# Reading Mutations in a Nanobody Against VP5

The target is VP5, from an unclassified member of the Microviridae, and the sequence used may represent just one domain. Its binding site spans helices, strands and loops, mixing hydrophobic residues with acidic ones. The binder is a nanobody of 119 residues. Every structure and outcome described here was computed rather than measured.

Target sequence: MTLEIYAIKDELAGTFGNLMIMNPKVVQRTFKWLTAETEKADCDDKRIYKMGIYDNETGQIQSQTPELVYNMEQEKKAMEEK

Starting nanobody: QVQLQESGGGLVQSGGSLRLSCAASRNISSFYRMGWYRQAPGNQRELVASITNNGSISYVDSVKGRFTISRDIAENTVYLQMNSLNPEDTAVYYCKGLEIGIDPPGAYWGKGTQVTVSS

Computed backbone of the complex, before any changes:
Amino acid sequence: MTLEIYAIKDELAGTFGNLMIMNPKVVQRTFKWLTAETEKADCDDKRIYKMGIYDNETGQIQSQTPELVYNMEQEKKAMEEK
Amino acid sequence: QVQLQESGGGLVQSGGSLRLSCAASRNISSFYRMGWYRQAPGNQRELVASITNNGSISYVDSVKGRFTISRDIAENTVYLQMNSLNPEDTAVYYCKGLEIGIDPPGAYWGKGTQVTVSS
């Protein structure tokens, strides 16, 4: 199965956190859940990027230029305004 | 099933120190974020300190310079060193862990440890 590799970037520090290998079918709801469970101050400056793919049958990893897929700061703000 | 167990609470005089421990039943490197929360009677549970799996740390302003969060991955334990305690720090302290590399993702809480600071 082809899994996807993600990392959360602290845009203020300019650094990516640890890699997370995830099933692509559930990642959007997982990121929304994570944002809801994370305190607002800890969502500030945080964005989630797709970093590549991992095939768990062949063991192959392909990296890519990081692609923004979720903005924790903006989503947290939207959750709290409602 | 993940279990978090706090220890190290107790009664201490103002100006004193305590060290809280949170032992996990699963490798803590799998947790995106672990943290300490506290709840005094009649108040909402509030974040005190948190640490991510790559070591990024945050504190609430009222504890900065007095409290230090740390972890020992080999012991599967997160710590909270609490110095210069005052009566306003009196609360039940809870450990929380967030695990997101699984489906469904999980938020886990310990049962809490009482910290009481006498004047």

Numbering is sequential along each chain and follows no antibody scheme. Mutations always refer to the nanobody. Each design was built on the running best, initially the starting sequence, and compared with it.

## 1. N54Y+P105I

Asn54 in CDR2 rested against the target's Gly17, and Pro105 in CDR3 against its helical Thr30 and Trp33. Predicted binding was weaker. No reliable pose emerged, so the cost could not be traced to either larger side chain.

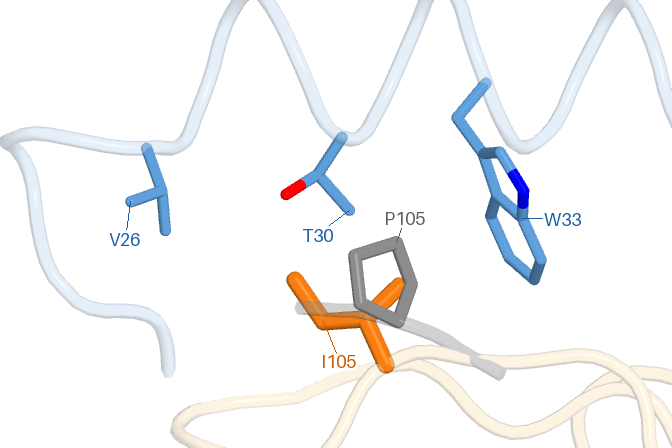
P105I near the target's Val26, Thr30 and Trp33, with the old side chain gray, the new one orange and target residues blue. The close-ups each come from a single predicted structure, whose polar contacts are dashed; a bond that most other predictions lack is treated as absent in the text.

## 2. S50G+L98N

Ser50 in CDR2 hydrogen-bonded to the target's Asp42, while Leu98 in CDR3 leaned on its Glu37. The design was a much poorer predicted binder, with no dependable placement on VP5. Losing a hydroxyl or making a hydrophobic contact polar could each have hurt.

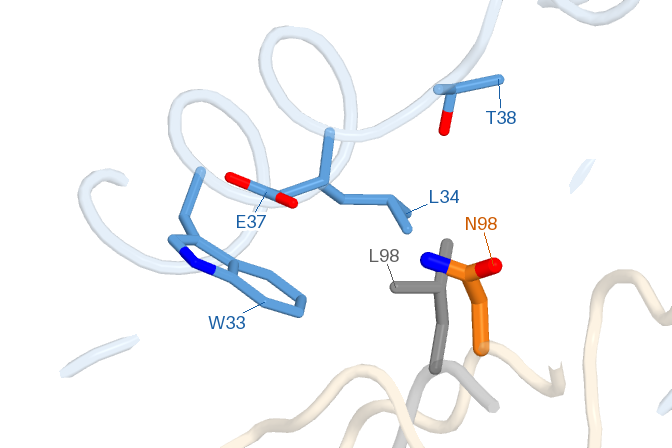
L98N beside the target's Trp33, Leu34, Glu37 and Thr38.

## 3. Y32S+E99F

Tyr32 in CDR1 lay against the target's Ile8 and Leu34, whereas Glu99 in CDR3 only grazed its Trp33. Predicted binding fell sharply. The pose was uncertain, but serine would plausibly leave that hydrophobic patch uncovered.

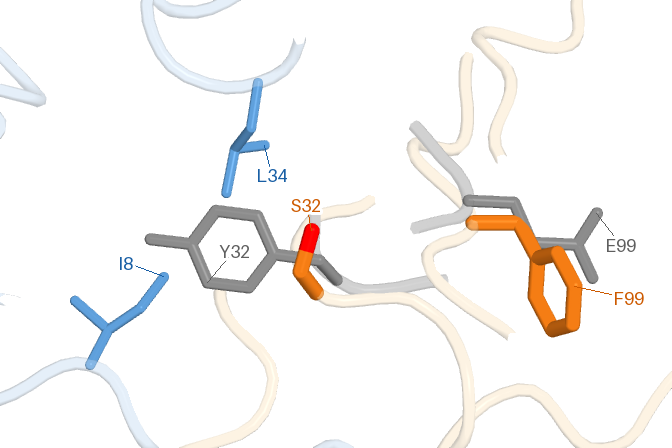
Y32S+E99F with the target's Ile8 and Leu34.

## 4. Y32H+P105D

These mutations replaced Tyr32, on the target's Ile8 and Leu34, and Pro105, on its Thr30 and Trp33. The result was expected to be a far weaker binder. Without a trustworthy pose, one can only infer that more polar residues suited one or both surfaces badly.

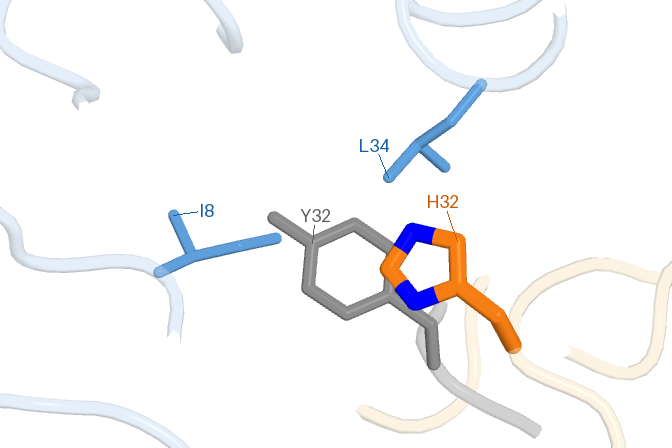
Y32H near the target's Ile8 and Leu34.

## 5. D103G+A107N

In CDR3, Asp103 touched the target's Val26 and formed a salt bridge with its Arg29, while Ala107 sat against its Trp33. Predicted binding was much weaker. The complex could not be modelled with confidence, leaving the cause open.

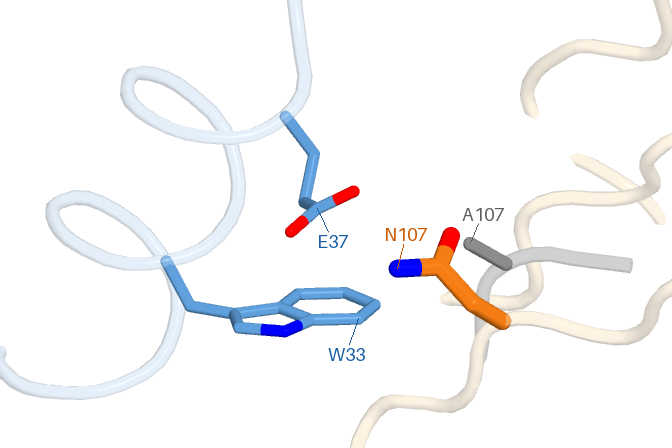
A107N beside the target's Trp33 and Glu37.

## 6. N53D+L98I

Asn53 in CDR2 contacted the target's Asn18, and Leu98 its Glu37. This design was a better predicted binder and became the running best.

Asp53 lay against Gly17 and Asn18 and hydrogen-bonded to the Asn18 backbone. Ile98 reached Trp33 as well as Glu37. Elsewhere, the nanobody's Ser29, Arg33 and Asn54 gained hydrogen bonds with the target's Asn18, Asp42 and Thr15, respectively. A carboxylate accepts backbone hydrogen bonds well, and isoleucine branches closer to its own backbone than leucine does, so either may have improved the fit.

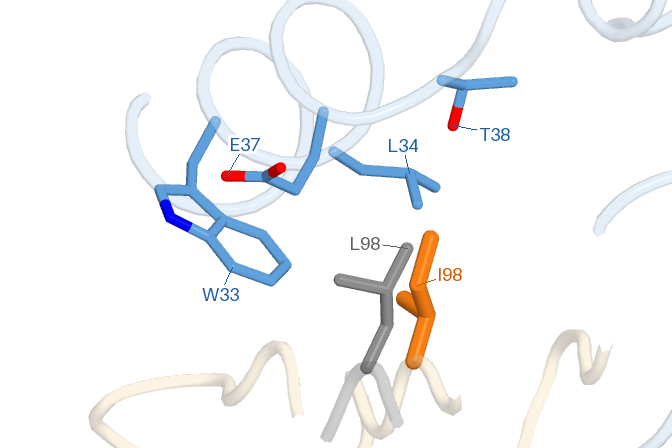
L98I among the target's Trp33, Leu34, Glu37 and Thr38.

## 7. Y32R+D103I

In the starting complex, Tyr32 had covered the target's Ile8 and Leu34, and Asp103 had met its Val26 and Arg29. Replacing both made predicted binding far weaker, and no convincing pose was found. Arginine's charge was probably unwelcome on the hydrophobic patch, though Ile103 may have shared the blame.

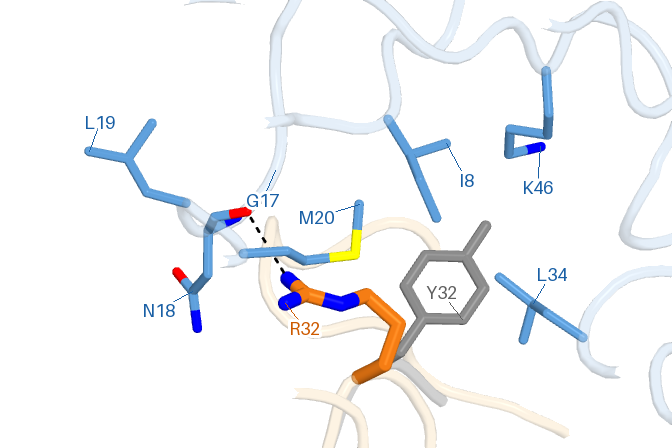
Y32R amid target residues including Ile8, Met20, Leu34 and Lys46.

## 8. Y32W+T52F

Tyr32 rested on the target's Ile8 and Leu34, while Thr52 in CDR2 had no lasting contact with VP5. Predicted binding became much stronger, and both mutations joined N53D+L98I in the running best.

Trp32 kept the old contacts and extended to Thr38, Lys46 and Met72. Phe52 settled against Asp42 and Lys46. The nanobody's Arg33 gave up its packing and backbone hydrogen bond with Asp42, but gained a salt bridge with Glu39 and moved away from the like charge of Lys46. The rings probably buried more surface, including lysine's hydrocarbon stem, although their separate contributions were unresolved.

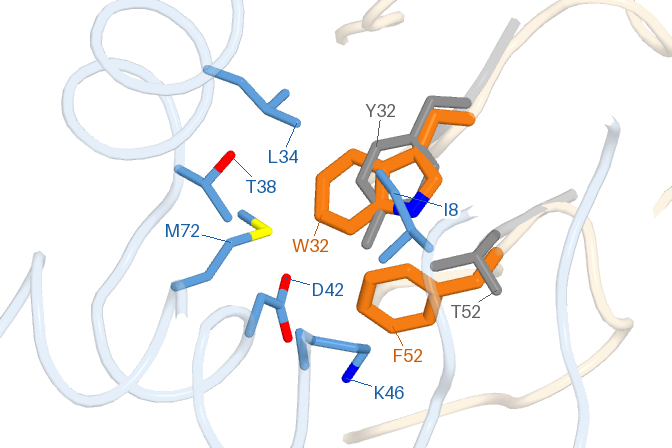
Y32W+T52F with the target's Ile8, Leu34, Thr38, Asp42, Lys46 and Met72.

## 9. F52Y+P105T

Phe52 lay on the target's Asp42 and Lys46, and Pro105 on its Thr30 and Trp33. The pair gave a much poorer predicted binder.

Tyr52 retained its packing and added a hydrogen bond to Asp42, while Thr105 held only Trp33. The nanobody's Ile102 gained contacts with the target's Leu3 and Ile21, but the Asp103 salt bridge disappeared, as did a hydrogen bond from the nanobody's Ser56 to the target's Asp10. Burying a hydroxyl or rearranging CDR3 may have cost more than the new contacts repaid.

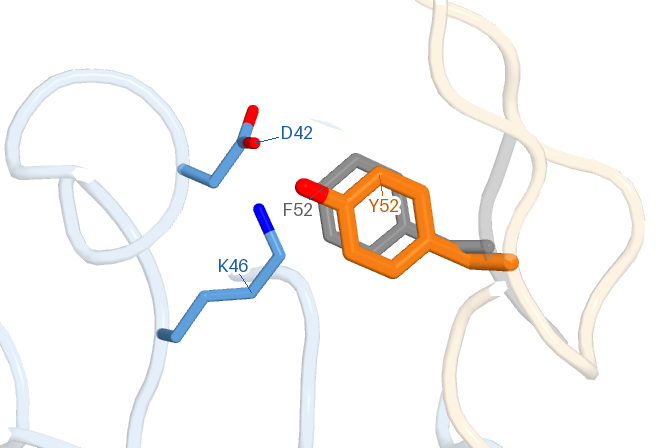
F52Y against the target's Asp42 and Lys46.

## 10. D53E+I98S

Asp53 engaged the target's Gly17 and Asn18, and Ile98 now packed against its Trp33. Predicted binding weakened.

Glu53 preserved the aspartate's contacts and added a hydrogen bond to Asn18, whereas Ser98 merely brushed Leu34 and Glu37. Lost hydrophobic packing seemed the likelier cause, consistent with the earlier design containing Asn98.

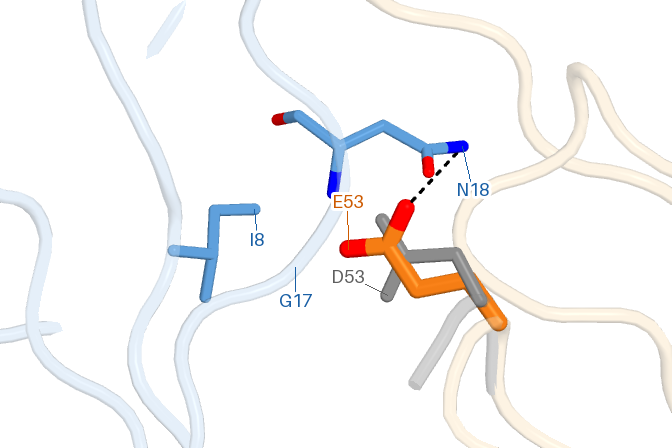
D53E near the target's Ile8, Gly17 and Asn18.

## 11. W32Y+G106S

Trp32 spanned the target's Ile8, Leu34, Thr38, Lys46 and Met72, while Gly106 in CDR3 skimmed its Trp33. Predicted binding was essentially unchanged, and the running best stood.

Tyr32 covered only Ile8 and Leu34, and Ser106 remained peripheral. Unless serine masked a loss, tryptophan's extra reach mattered little, suggesting that Phe52 supplied much of the gain in design 8.

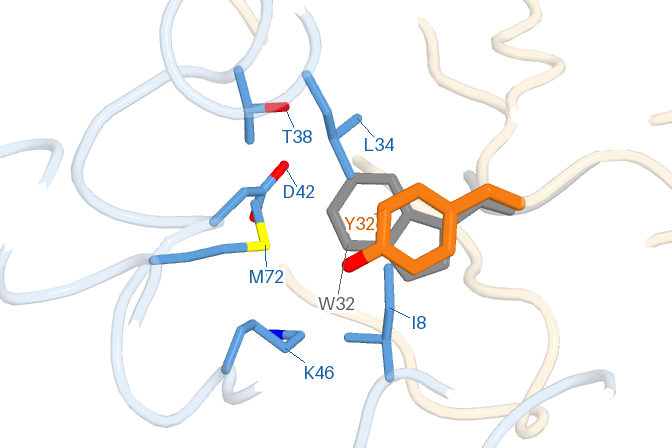
W32Y with the target's Ile8, Leu34, Thr38, Asp42, Lys46 and Met72.

## 12. S50G+D53P

Ser50 hydrogen-bonded to the target's Asp42, and Asp53 to the backbone of its Asn18. This combination was expected to be a much weaker binder.

Gly50 made no persistent contact, and Pro53 touched Asn18 without a hydrogen bond. Links from Trp32, Ser56 and Asp103 to the target's Lys46, Asp10 and Arg29 also vanished. Removing polar anchors from CDR2 probably loosened the wider interface.

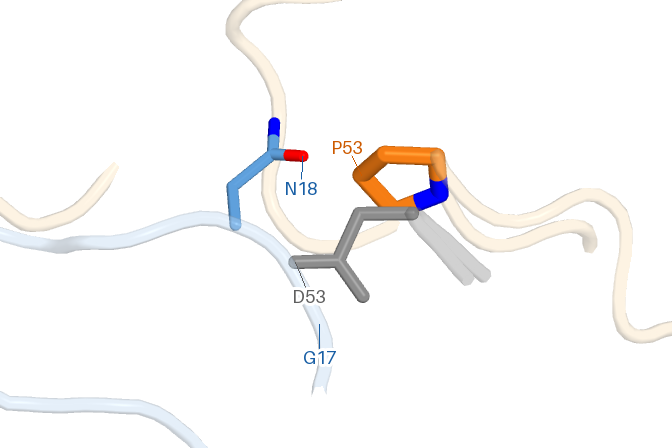
D53P beside the target's Gly17 and Asn18.

## 13. S29M+S30G

In CDR1, Ser29 hydrogen-bonded through its backbone to the target's Asn18, which Ser30 hardly reached. Predicted binding stayed about the same, and neither mutation was kept. Met29 made the same bond and Gly30 stayed marginal, so these side chains apparently contributed little.

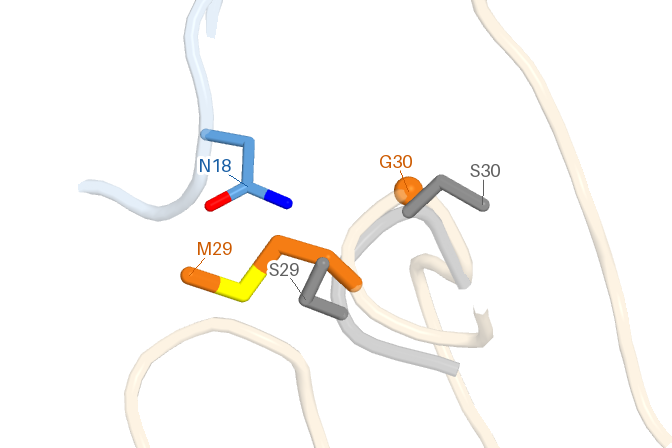
S29M+S30G near the target's Asn18.

## 14. F52M+G106D

Phe52 covered the target's Asp42 and Lys46, and Gly106 sat at the edge of its Trp33. A far poorer predicted binder resulted.

Met52 touched only Asp42, and Asp106 still just grazed Trp33. Trp32 also lost Lys46, and the nanobody's Ser58 lost its hydrogen bond to Asp42. Flexible methionine may have been a poor substitute for a flat ring, though adding negative charge near an acidic site could also have hurt.

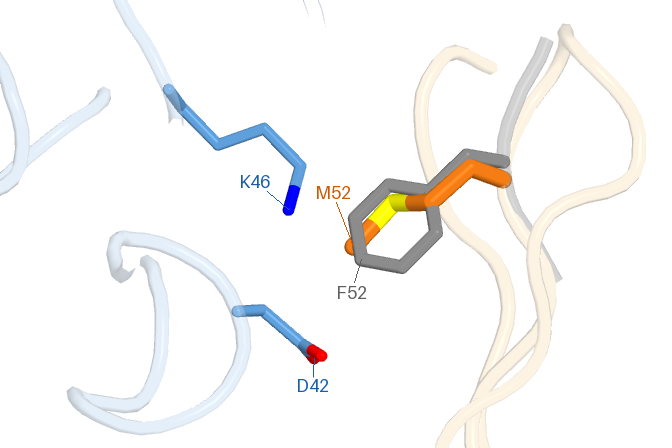
F52M by the target's Asp42 and Lys46.

## 15. R33I+P105G

Arg33 in CDR1 formed salt bridges with the target's Glu39 and Asp42, while Pro105 lay on its Thr30 and Trp33. Predicted binding dropped steeply.

Ile33 touched Asp42 but could not offset its charge, and Gly105 scarcely met Trp33. Trp32, Ser58 and Ala107 lost contacts with the target's Thr38, Asp42 and Trp33. The missing salt bridges were a plausible cause, though glycine's effect was not separated.

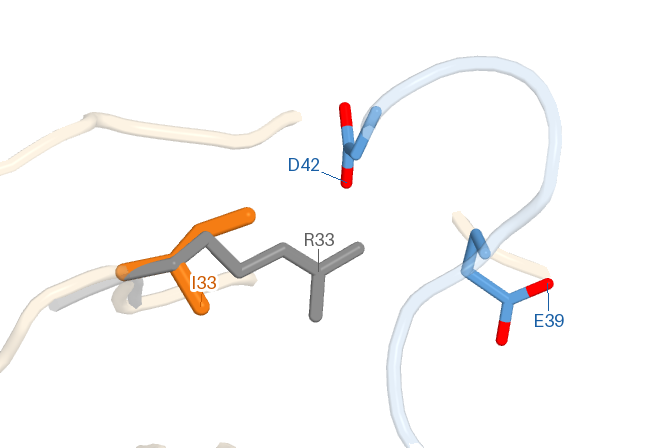
R33I facing the target's Glu39 and Asp42.

## 16. P104G+P105G

Pro104 in CDR3 had no stable contact, while Pro105 rested against the target's Thr30 and Trp33. Predicted binding was stronger, and this became the running best.

Both glycines touched VP5 only lightly, but their neighbours found new partners. Ile100 packed against the target's Met22, Ile102 made a backbone-to-backbone hydrogen bond with its Asn23, and Asp103 traded the Arg29 salt bridge for a hydrogen bond to Asn23. Replacing rigid prolines probably let the loop settle differently. That Gly105 was tolerated here also pointed toward R33I as the problem in design 15.

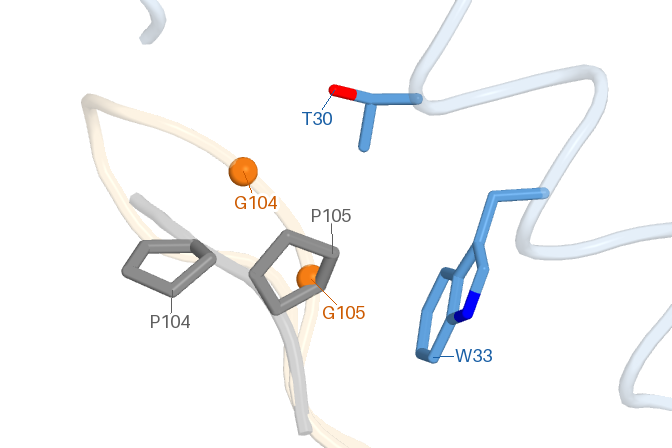
P104G+P105G near the target's Thr30 and Trp33.

## The best design

Design 16 was the best overall, carrying Y32W+T52F+N53D+L98I+P104G+P105G. It was expected to be a far stronger binder than the start, and its interface was predicted with confidence.

Final nanobody: QVQLQESGGGLVQSGGSLRLSCAASRNISSFWRMGWYRQAPGNQRELVASIFDNGSISYVDSVKGRFTISRDIAENTVYLQMNSLNPEDTAVYYCKGIEIGIDGGGAYWGKGTQVTVSS

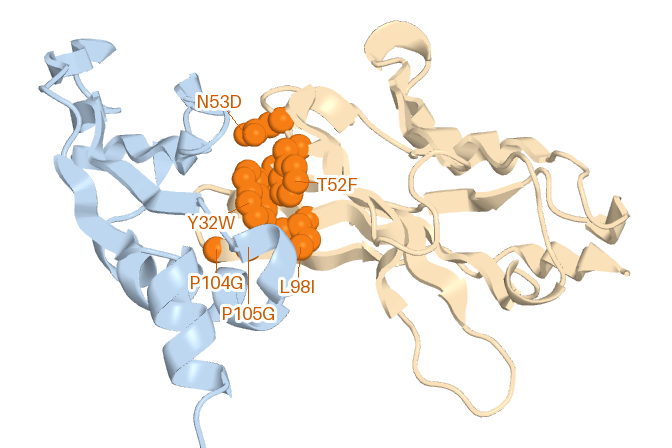
The final complex, with VP5 pale blue, the nanobody pale orange and side chains that differ from the start as orange spheres.

## What VP5 wants from a binder

The predictions favor a large aromatic residue, tryptophan or tyrosine, at nanobody position 32 over the target's Ile8 and Leu34, and phenylalanine at 52 against its Asp42 and Lys46. They also favor hydrophobic CDR3 contacts, with Ile98 and Ala107 on the target's Trp33 and Ile100 among its Met20, Met22, Thr30 and Leu34.

The target's acidic residues were modelled with complementary partners: Glu39 and Asp42 with Arg33, Glu37 with Lys96, and Asp42 with the hydroxyls of Ser50 and Ser58. The nanobody's framework residues Tyr37 and Leu47 also met Glu39. The favored design placed Asp53 at the target's Asn18 backbone and used glycines at 104 and 105, with the neighbouring loop reaching the target's Asn23.

The predictions argue against serine, histidine or arginine at 32, tyrosine or methionine at 52, polar residues at 98, proline at 53, and removing Arg33 or Ser50. Because every mutation was tested with a partner, these preferences remain inferences.